User: What surface does this nanobody cover on its target, a bacterial molybdenum cofactor guanylyltransferase?

Target: MDNITSTPRFSALILAGGQSSRMGQDKAQLLLNGQSLLQHMQQLASAAGASELLLSRNQPGYIEDTVPQAGPLAGILAALDHCSSPLLLVLPIDTPLLSSISLQRLLQQAMACNNAAHFEQSPLPCVLPVNAELKALITRQLQQGQRSVKALLAGLNAIAMAAPATELLNTNTPQDWQLCLNLFNNGEHYAKA

Starting nanobody: QLQLVESGGGLVQAGGSLRLSCTASGSTGVMGWFRQGPGKEREFVAVINREGGFKYYVDSVKGRFTISRDNAKNTLYLQMNSLKSEDTAVYYCAANRLLESDKVYWGKGTRVTVSS

Co-folded model of the target and the binder:
Amino acid sequence: MDNITSTPRFSALILAGGQSSRMGQDKAQLLLNGQSLLQHMQQLASAAGASELLLSRNQPGYIEDTVPQAGPLAGILAALDHCSSPLLLVLPIDTPLLSSISLQRLLQQAMACNNAAHFEQSPLPCVLPVNAELKALITRQLQQGQRSVKALLAGLNAIAMAAPATELLNTNTPQDWQLCLNLFNNGEHYAKA
Amino acid sequence: QLQLVESGGGLVQAGGSLRLSCTASGSTGVMGWFRQGPGKEREFVAVINREGGFKYYVDSVKGRFTISRDNAKNTLYLQMNSLKSEDTAVYYCAANRLLESDKVYWGKGTRVTVSS
Repeated sequence: MDNITSTPRFSALILAGGQSSRMGQDKAQLLLNGQSLLQHMQQLASAAGASELLLSRNQPGYIEDTVPQAGPLAGILAALDHCSSPLLLVLPIDTPLLSSISLQRLLQQAMACNNAAHFEQSPLPCVLPVNAELKALITRQLQQGQRSVKALLAGLNAIAMAAPATELLNTNTPQDWQLCLNLFNNGEHYAKA
Repeated sequence: QLQLVESGGGLVQAGGSLRLSCTASGSTGVMGWFRQGPGKEREFVAVINREGGFKYYVDSVKGRFTISRDNAKNTLYLQMNSLKSEDTAVYYCAANRLLESDKVYWGKGTRVTVSS
């Protein structure tokens, strides 16, 4: 049960609202080989070993925010009442290049340090220890007008881990794919020569 | 270090098909295809995550090209159908080593020529 080399028991929450809808389209419903980004992220969480999947968006059949339109912290707070595991993996929808192996490393680090963990390039994905202290902290931060996962992670003194930058690329704009080109070109030793 | 070796390029008539392969010398995370046409900058073609569940294509090849991978063989594929003259390019494989944080490796490329 407490083997440090195994993936700990965890619930996965997929944040499908908020920032993903800022482009005027519901990004969760974009099709990729006949599957939506939402379906893709669910499959990724399952491949990482999630014991349950929780979905957060403001639509029937999903976990609704207790404070509508309050951002990702509200989605996490609402999900905590449904969480049955000691760890919560929080996944965004806009980093689809993530691997299940990188997520398992994040979960292992969170368990080993008994603390929240995320990759240093981004507040999401993150792993949060599920307890009353977490719920109280999120509640206080929302009351103070803080809505970001970055603020939550700072309040938890979360552990930041390295991950391949290519796995954290998002699909928000065409410029994001140009950034992918730039990252891929940094290792080039024979192009243009 | 990670070596990437592309193969499968060649001469093909417009409307034809070709399958490119890229074999990596070790385990890879994200993999992708890029191409450089005559007198043009290198451009993105397609990318795939390690599990193969996420695939993304530049608009000009969407519906005609299919990216896939076989992790047991450390091999990336690009099935190119309905080829057009504008697909003429050197095609490059790119990948990061699994769990390595900031280094992308490139193959030397394989040439595809699409004739009218």

Expert: It covers a largely hydrophobic patch of loops and helices, including target P96, L97, W177 and F184, bordered by polar residues such as S100 and T166. Numbering runs sequentially along each chain, without an antibody scheme. All structures and outcomes here are computed predictions, untested by experiment.

User: What does the binder substitution S101D do?

Expert: It is predicted to stabilize the complex. In CDR3, the serine only rests against target A163. Aspartate contacts target P164 and T166, hydrogen bonding to the backbone of A165 and T166 and to the T166 side chain. These bonds seem to outweigh losses elsewhere: binder R42 gives up its salt bridge to target E188, and binder W106 loses its E188 contact and its bond to the F184 backbone. This variant becomes the reference, the design that further substitutions build on.

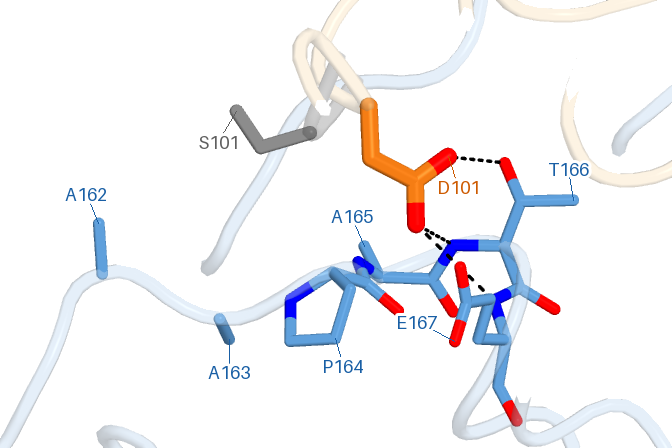
Binder S101D, with the old side chain gray, the new one orange and target residues, including A163 to T166, blue. Each close-up shows one of several predicted models, with close polar atoms joined by dashes; some don't hold up in repeat predictions, and the text doesn't count them.

User: And Y56R, just past CDR2?

Expert: The prediction is a strongly destabilized complex, so the reference stays. The tyrosine lies against target L32 and W177, whereas the arginine variant has no reliable pose. A flexible, charged side chain is probably a poor replacement for a ring on that hydrophobic surface.

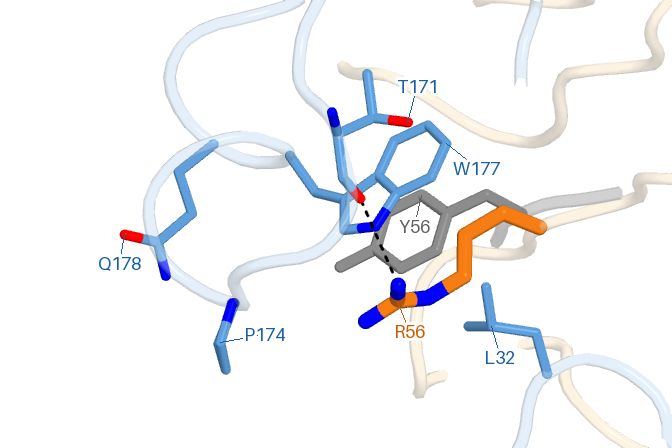
Binder Y56R with target L32, P174 and W177.

User: How does F54E, within CDR2, fare?

Expert: It is predicted to destabilize the complex severely and is dropped. The phenylalanine nestles among target L32, L37, H40, P96, L97 and W177. With glutamate the binder cannot be placed confidently, plausibly because burying a carboxylate in this mostly nonpolar pocket strips away its water with little compensation.

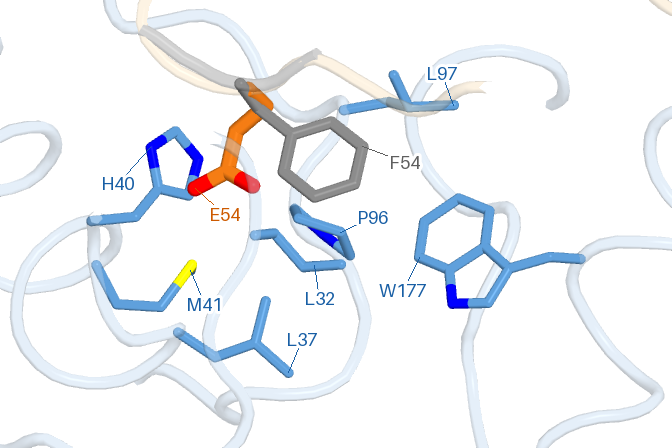
Binder F54E, overlaid on the reference pose, among target L32, H40, P96 and L97.

User: What about reversing a CDR2 charge with E51R?

Expert: A large destabilization of the complex is predicted, and glutamate stays. It touches target S99 and hydrogen bonds to both the backbone and side chain of S100. Arginine yields no dependable pose. Its side chain cannot accept a bond from a backbone amide, which may explain the loss.

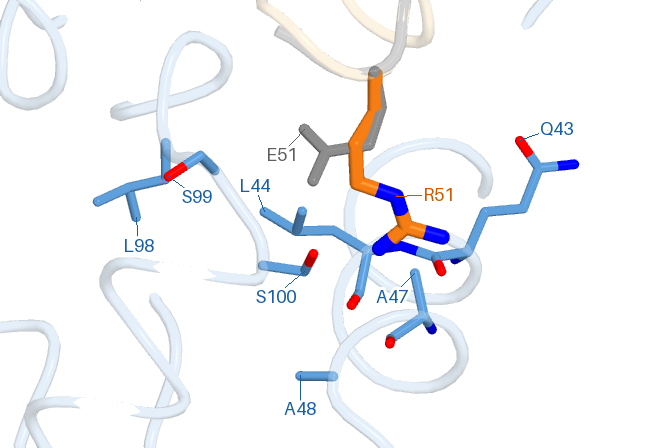
Binder E51R, superimposed on the reference pose, near target S99 and S100.

User: What happens with F54V?

Expert: This variant is predicted to destabilize the complex greatly and is set aside. Its binding arrangement is uncertain, but valine is probably too short to span the pocket from target L32 to L97 as the ring does. Hydrophobicity alone appears insufficient here.

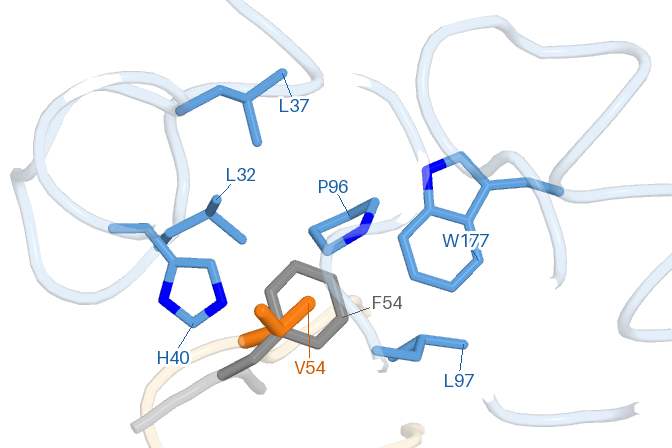
Binder F54V with target L32, L37, H40, P96, L97 and W177.

User: And N49W, at the start of CDR2?

Expert: The complex is predicted to be far less stable, so asparagine is kept. It sits against target L97, while the tryptophan variant has no trustworthy placement. The large indole may not fit so close to that target loop.

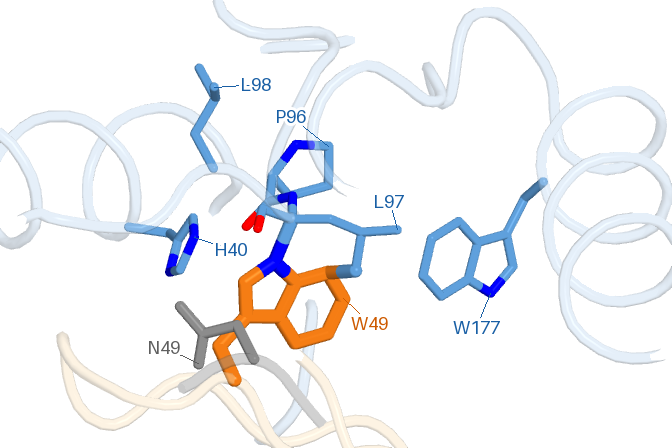
Binder N49W beside target P96, L97 and L98.

User: How does D101E compare with the reference?

Expert: It is predicted to destabilize the complex, and D101 remains. Glutamate touches only target A162, giving up the aspartate's contacts with P164 and T166 and its hydrogen bonds to A165 and T166. The charge is identical, so the extra methylene likely carries the carboxylate out of bonding position.

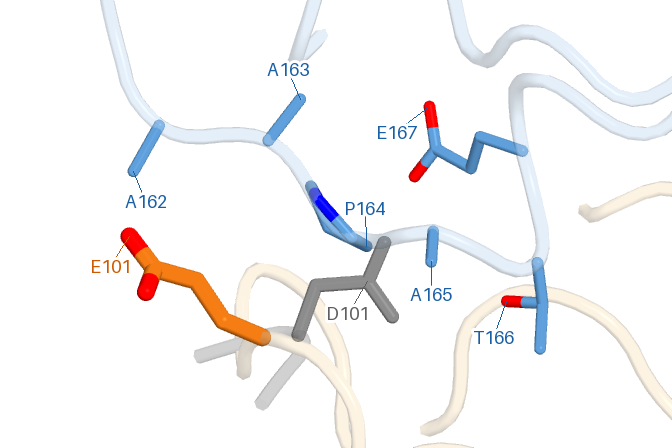
Binder D101E along target residues A162 to E167.

User: What does V104F do, near the end of CDR3?

Expert: It is predicted to destabilize the complex sharply and is not adopted. Valine contacts target F184 and H189, and no convincing pose emerges with phenylalanine. Aromatic neighbors can welcome another ring, but this space may only admit something compact.

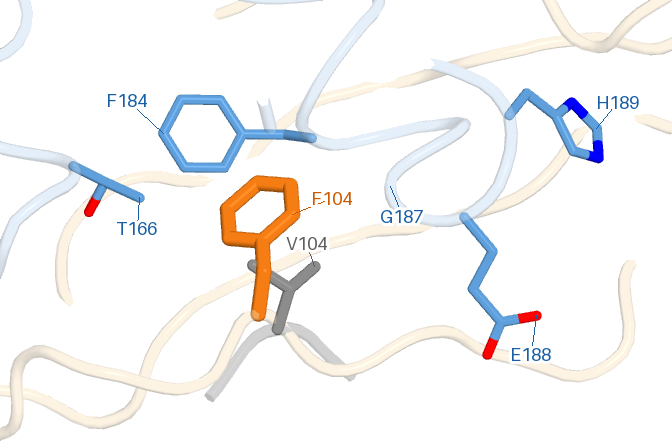
Binder V104F near target F184, E188 and H189.

User: And V30N, in CDR1?

Expert: Predicted stability of the complex falls steeply, leaving the reference as it is. Valine fits against target L97, T166 and E167; the asparagine variant's contacts cannot be assigned reliably. The side chains are similar in size, which suggests that a polar amide is unwelcome beside the leucine.

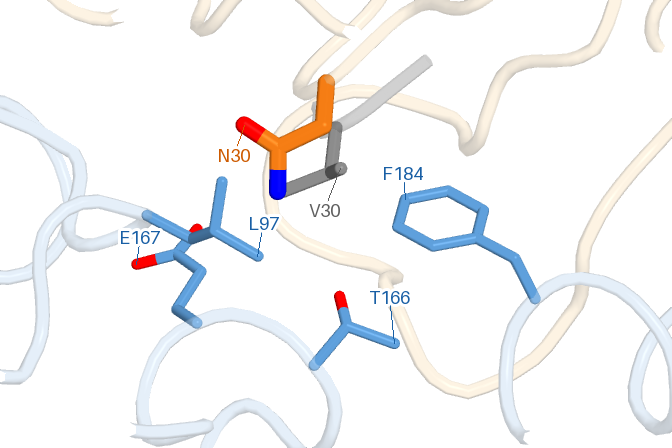
Binder V30N with target L97, T166 and E167.

User: What is the outcome for N49V?

Expert: Valine is predicted to destabilize the complex heavily and is rejected. The asparagine's contact with target L97 gives way to an uncertain pose. Since valine is small, bulk alone cannot account for this position, and the amide's polarity or shape may matter.

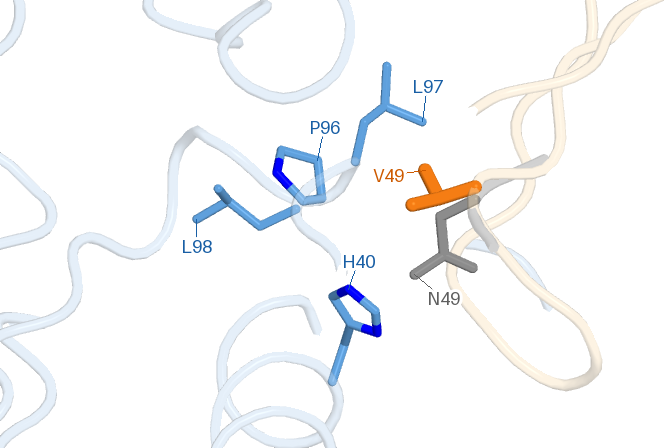
Binder N49V, placed on the reference pose, beside target P96, L97 and L98.

User: And N49Y?

Expert: It too is predicted to destabilize the complex greatly, so N49 stays. No credible pose shows what replaces the contact with target L97. Tyrosine can hydrogen bond, but only at the far end of a ring. Together, the substitutions here suggest a need for a side chain both small and polar.

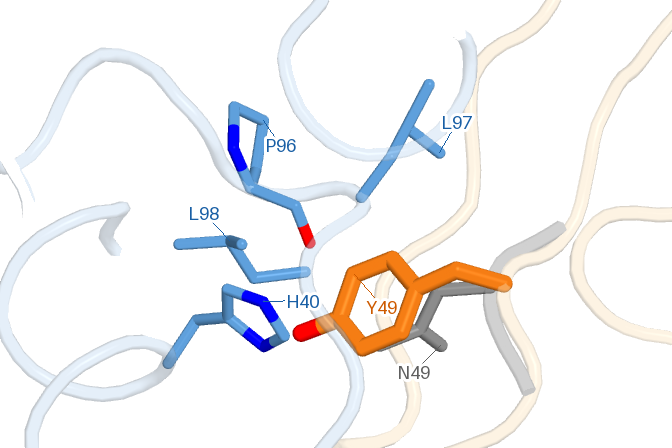
Binder N49Y, overlaid on the reference pose, with target H40 and P96 to L98.

User: What does E51D do?

Expert: It is predicted to stabilize the complex substantially. Aspartate keeps the hydrogen bonds to the backbone and side chain of target S100 and loses the S99 contact, while binder N49 gains a hydrogen bond to the backbone of target L98. The shorter acid may let CDR2 settle closer to this stretch of the target. The reference now carries E51D and S101D.

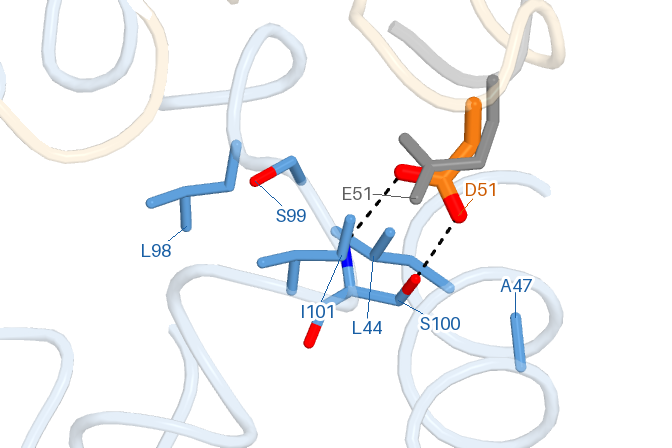
Binder E51D beside target L98, S99 and S100.

User: How does F54Y fare?

Expert: Predicted stability is essentially unchanged, and the reference keeps phenylalanine. Both rings contact target H40, P96 and L97. Tyrosine trades target L32 for L37, and binder Y56 also loses touch with L32. Set beside glutamate and valine, this suggests that the pocket needs an aromatic ring and merely tolerates the hydroxyl.

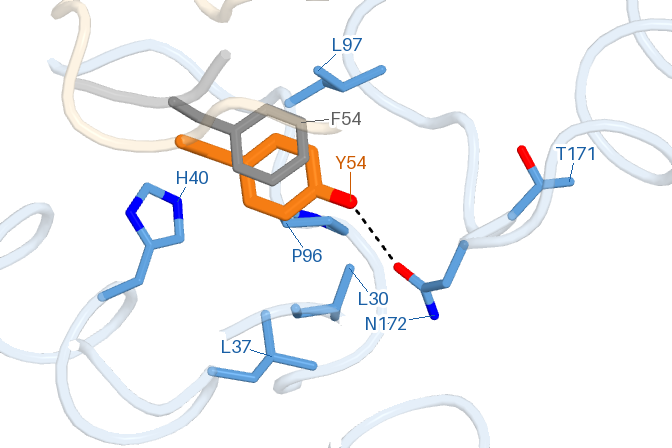
Binder F54Y among target L37, H40, P96 and L97.

User: What about L98Y in the binder's CDR3?

Expert: A much less stable complex is predicted, so leucine is retained. It leans on target I101, whereas the tyrosine variant finds no well-defined position. A longer, rigid ring might disrupt the fit between these aliphatic side chains.

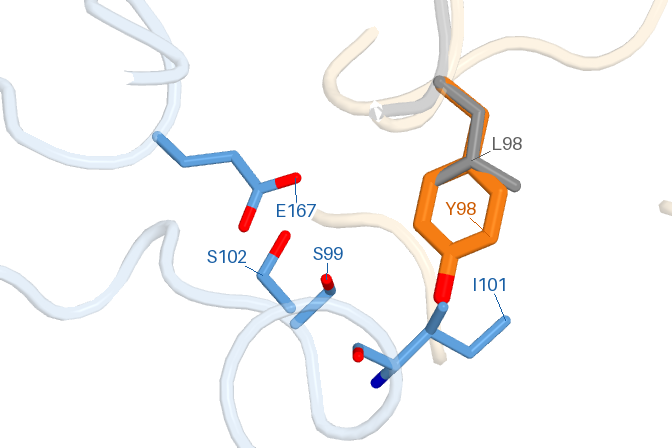
Binder L98Y, superimposed on the reference pose, near target S99, I101 and S102.

User: And D102P, in the same loop?

Expert: Proline is predicted to destabilize the complex severely and is not carried forward. The aspartate has no consistent target contact and the variant's pose is unresolved, so contacts do not explain this. Proline restricts the backbone and might distort the loop that presents binder D101.

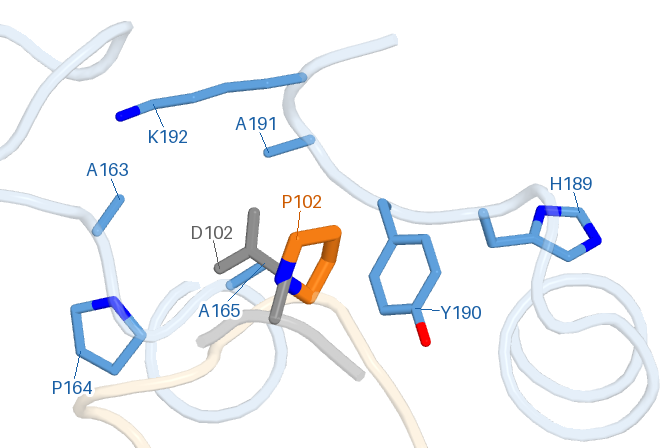
Binder D102P, placed on the reference pose, near target P164, H189 and Y190.

User: What does G53I do in CDR2?

Expert: It is predicted to leave the complex about as stable as before, so glycine stays. Glycine only grazes target Q35 and H40, while isoleucine rests against H40 and Q43. Binder D51 gains contact with target S99, but binder N96 loses its hydrogen bond to target T166. The gains and the loss may cancel.

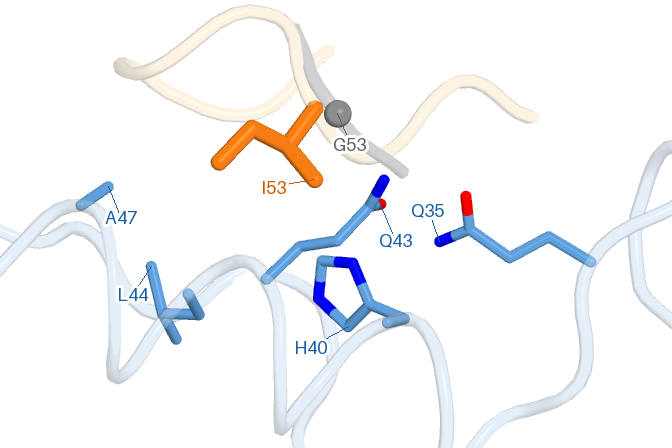
Binder G53I with target Q35, H40 and Q43.

User: Which design is best overall?

Expert: The one combining E51D and S101D, which is predicted to form a far more stable complex than the starting nanobody.

Final nanobody: QLQLVESGGGLVQAGGSLRLSCTASGSTGVMGWFRQGPGKEREFVAVINRDGGFKYYVDSVKGRFTISRDNAKNTLYLQMNSLKSEDTAVYYCAANRLLEDDKVYWGKGTRVTVSS

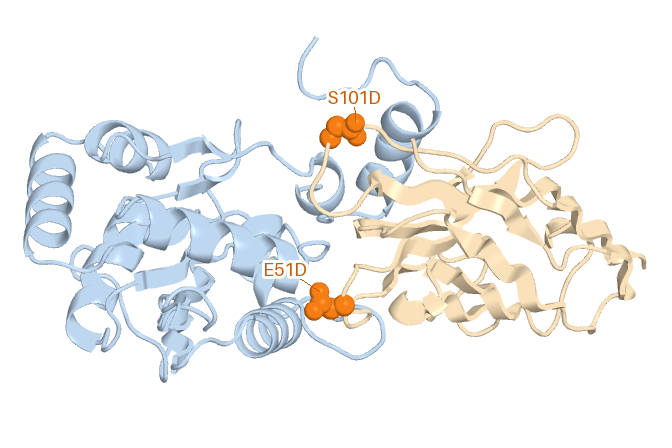
The whole final complex, with the target pale blue, the binder pale orange and the E51D and S101D side chains as orange spheres.

User: What does this target want from a binder?

Expert: The predictions favor a hydrophobic center with short hydrogen bonding groups around it. In the center, they favor an aromatic ring at binder position 54 against target P96 and L97, and binder Y56 against target L32 and W177. Aliphatic side chains suit binder positions 30, 98 and 104, which meet target L97, I101 and F184 respectively. Binder F34, F44, L99 and W106 add modelled packing, though no variant tests them.

Around that center, aspartate is preferred at binder position 51, facing target S100, and at 101, facing target A165 and T166. Glutamate does less well at both, so reach appears to matter. Asparagine suits binder position 49, beside the backbone of target L98.

The predictions argue against putting charge in place of the central rings, shrinking binder F54, or making V30 polar. They also disfavor arginine at binder position 51, valine at 49, rings at 49, 98 or 104, and proline at 102.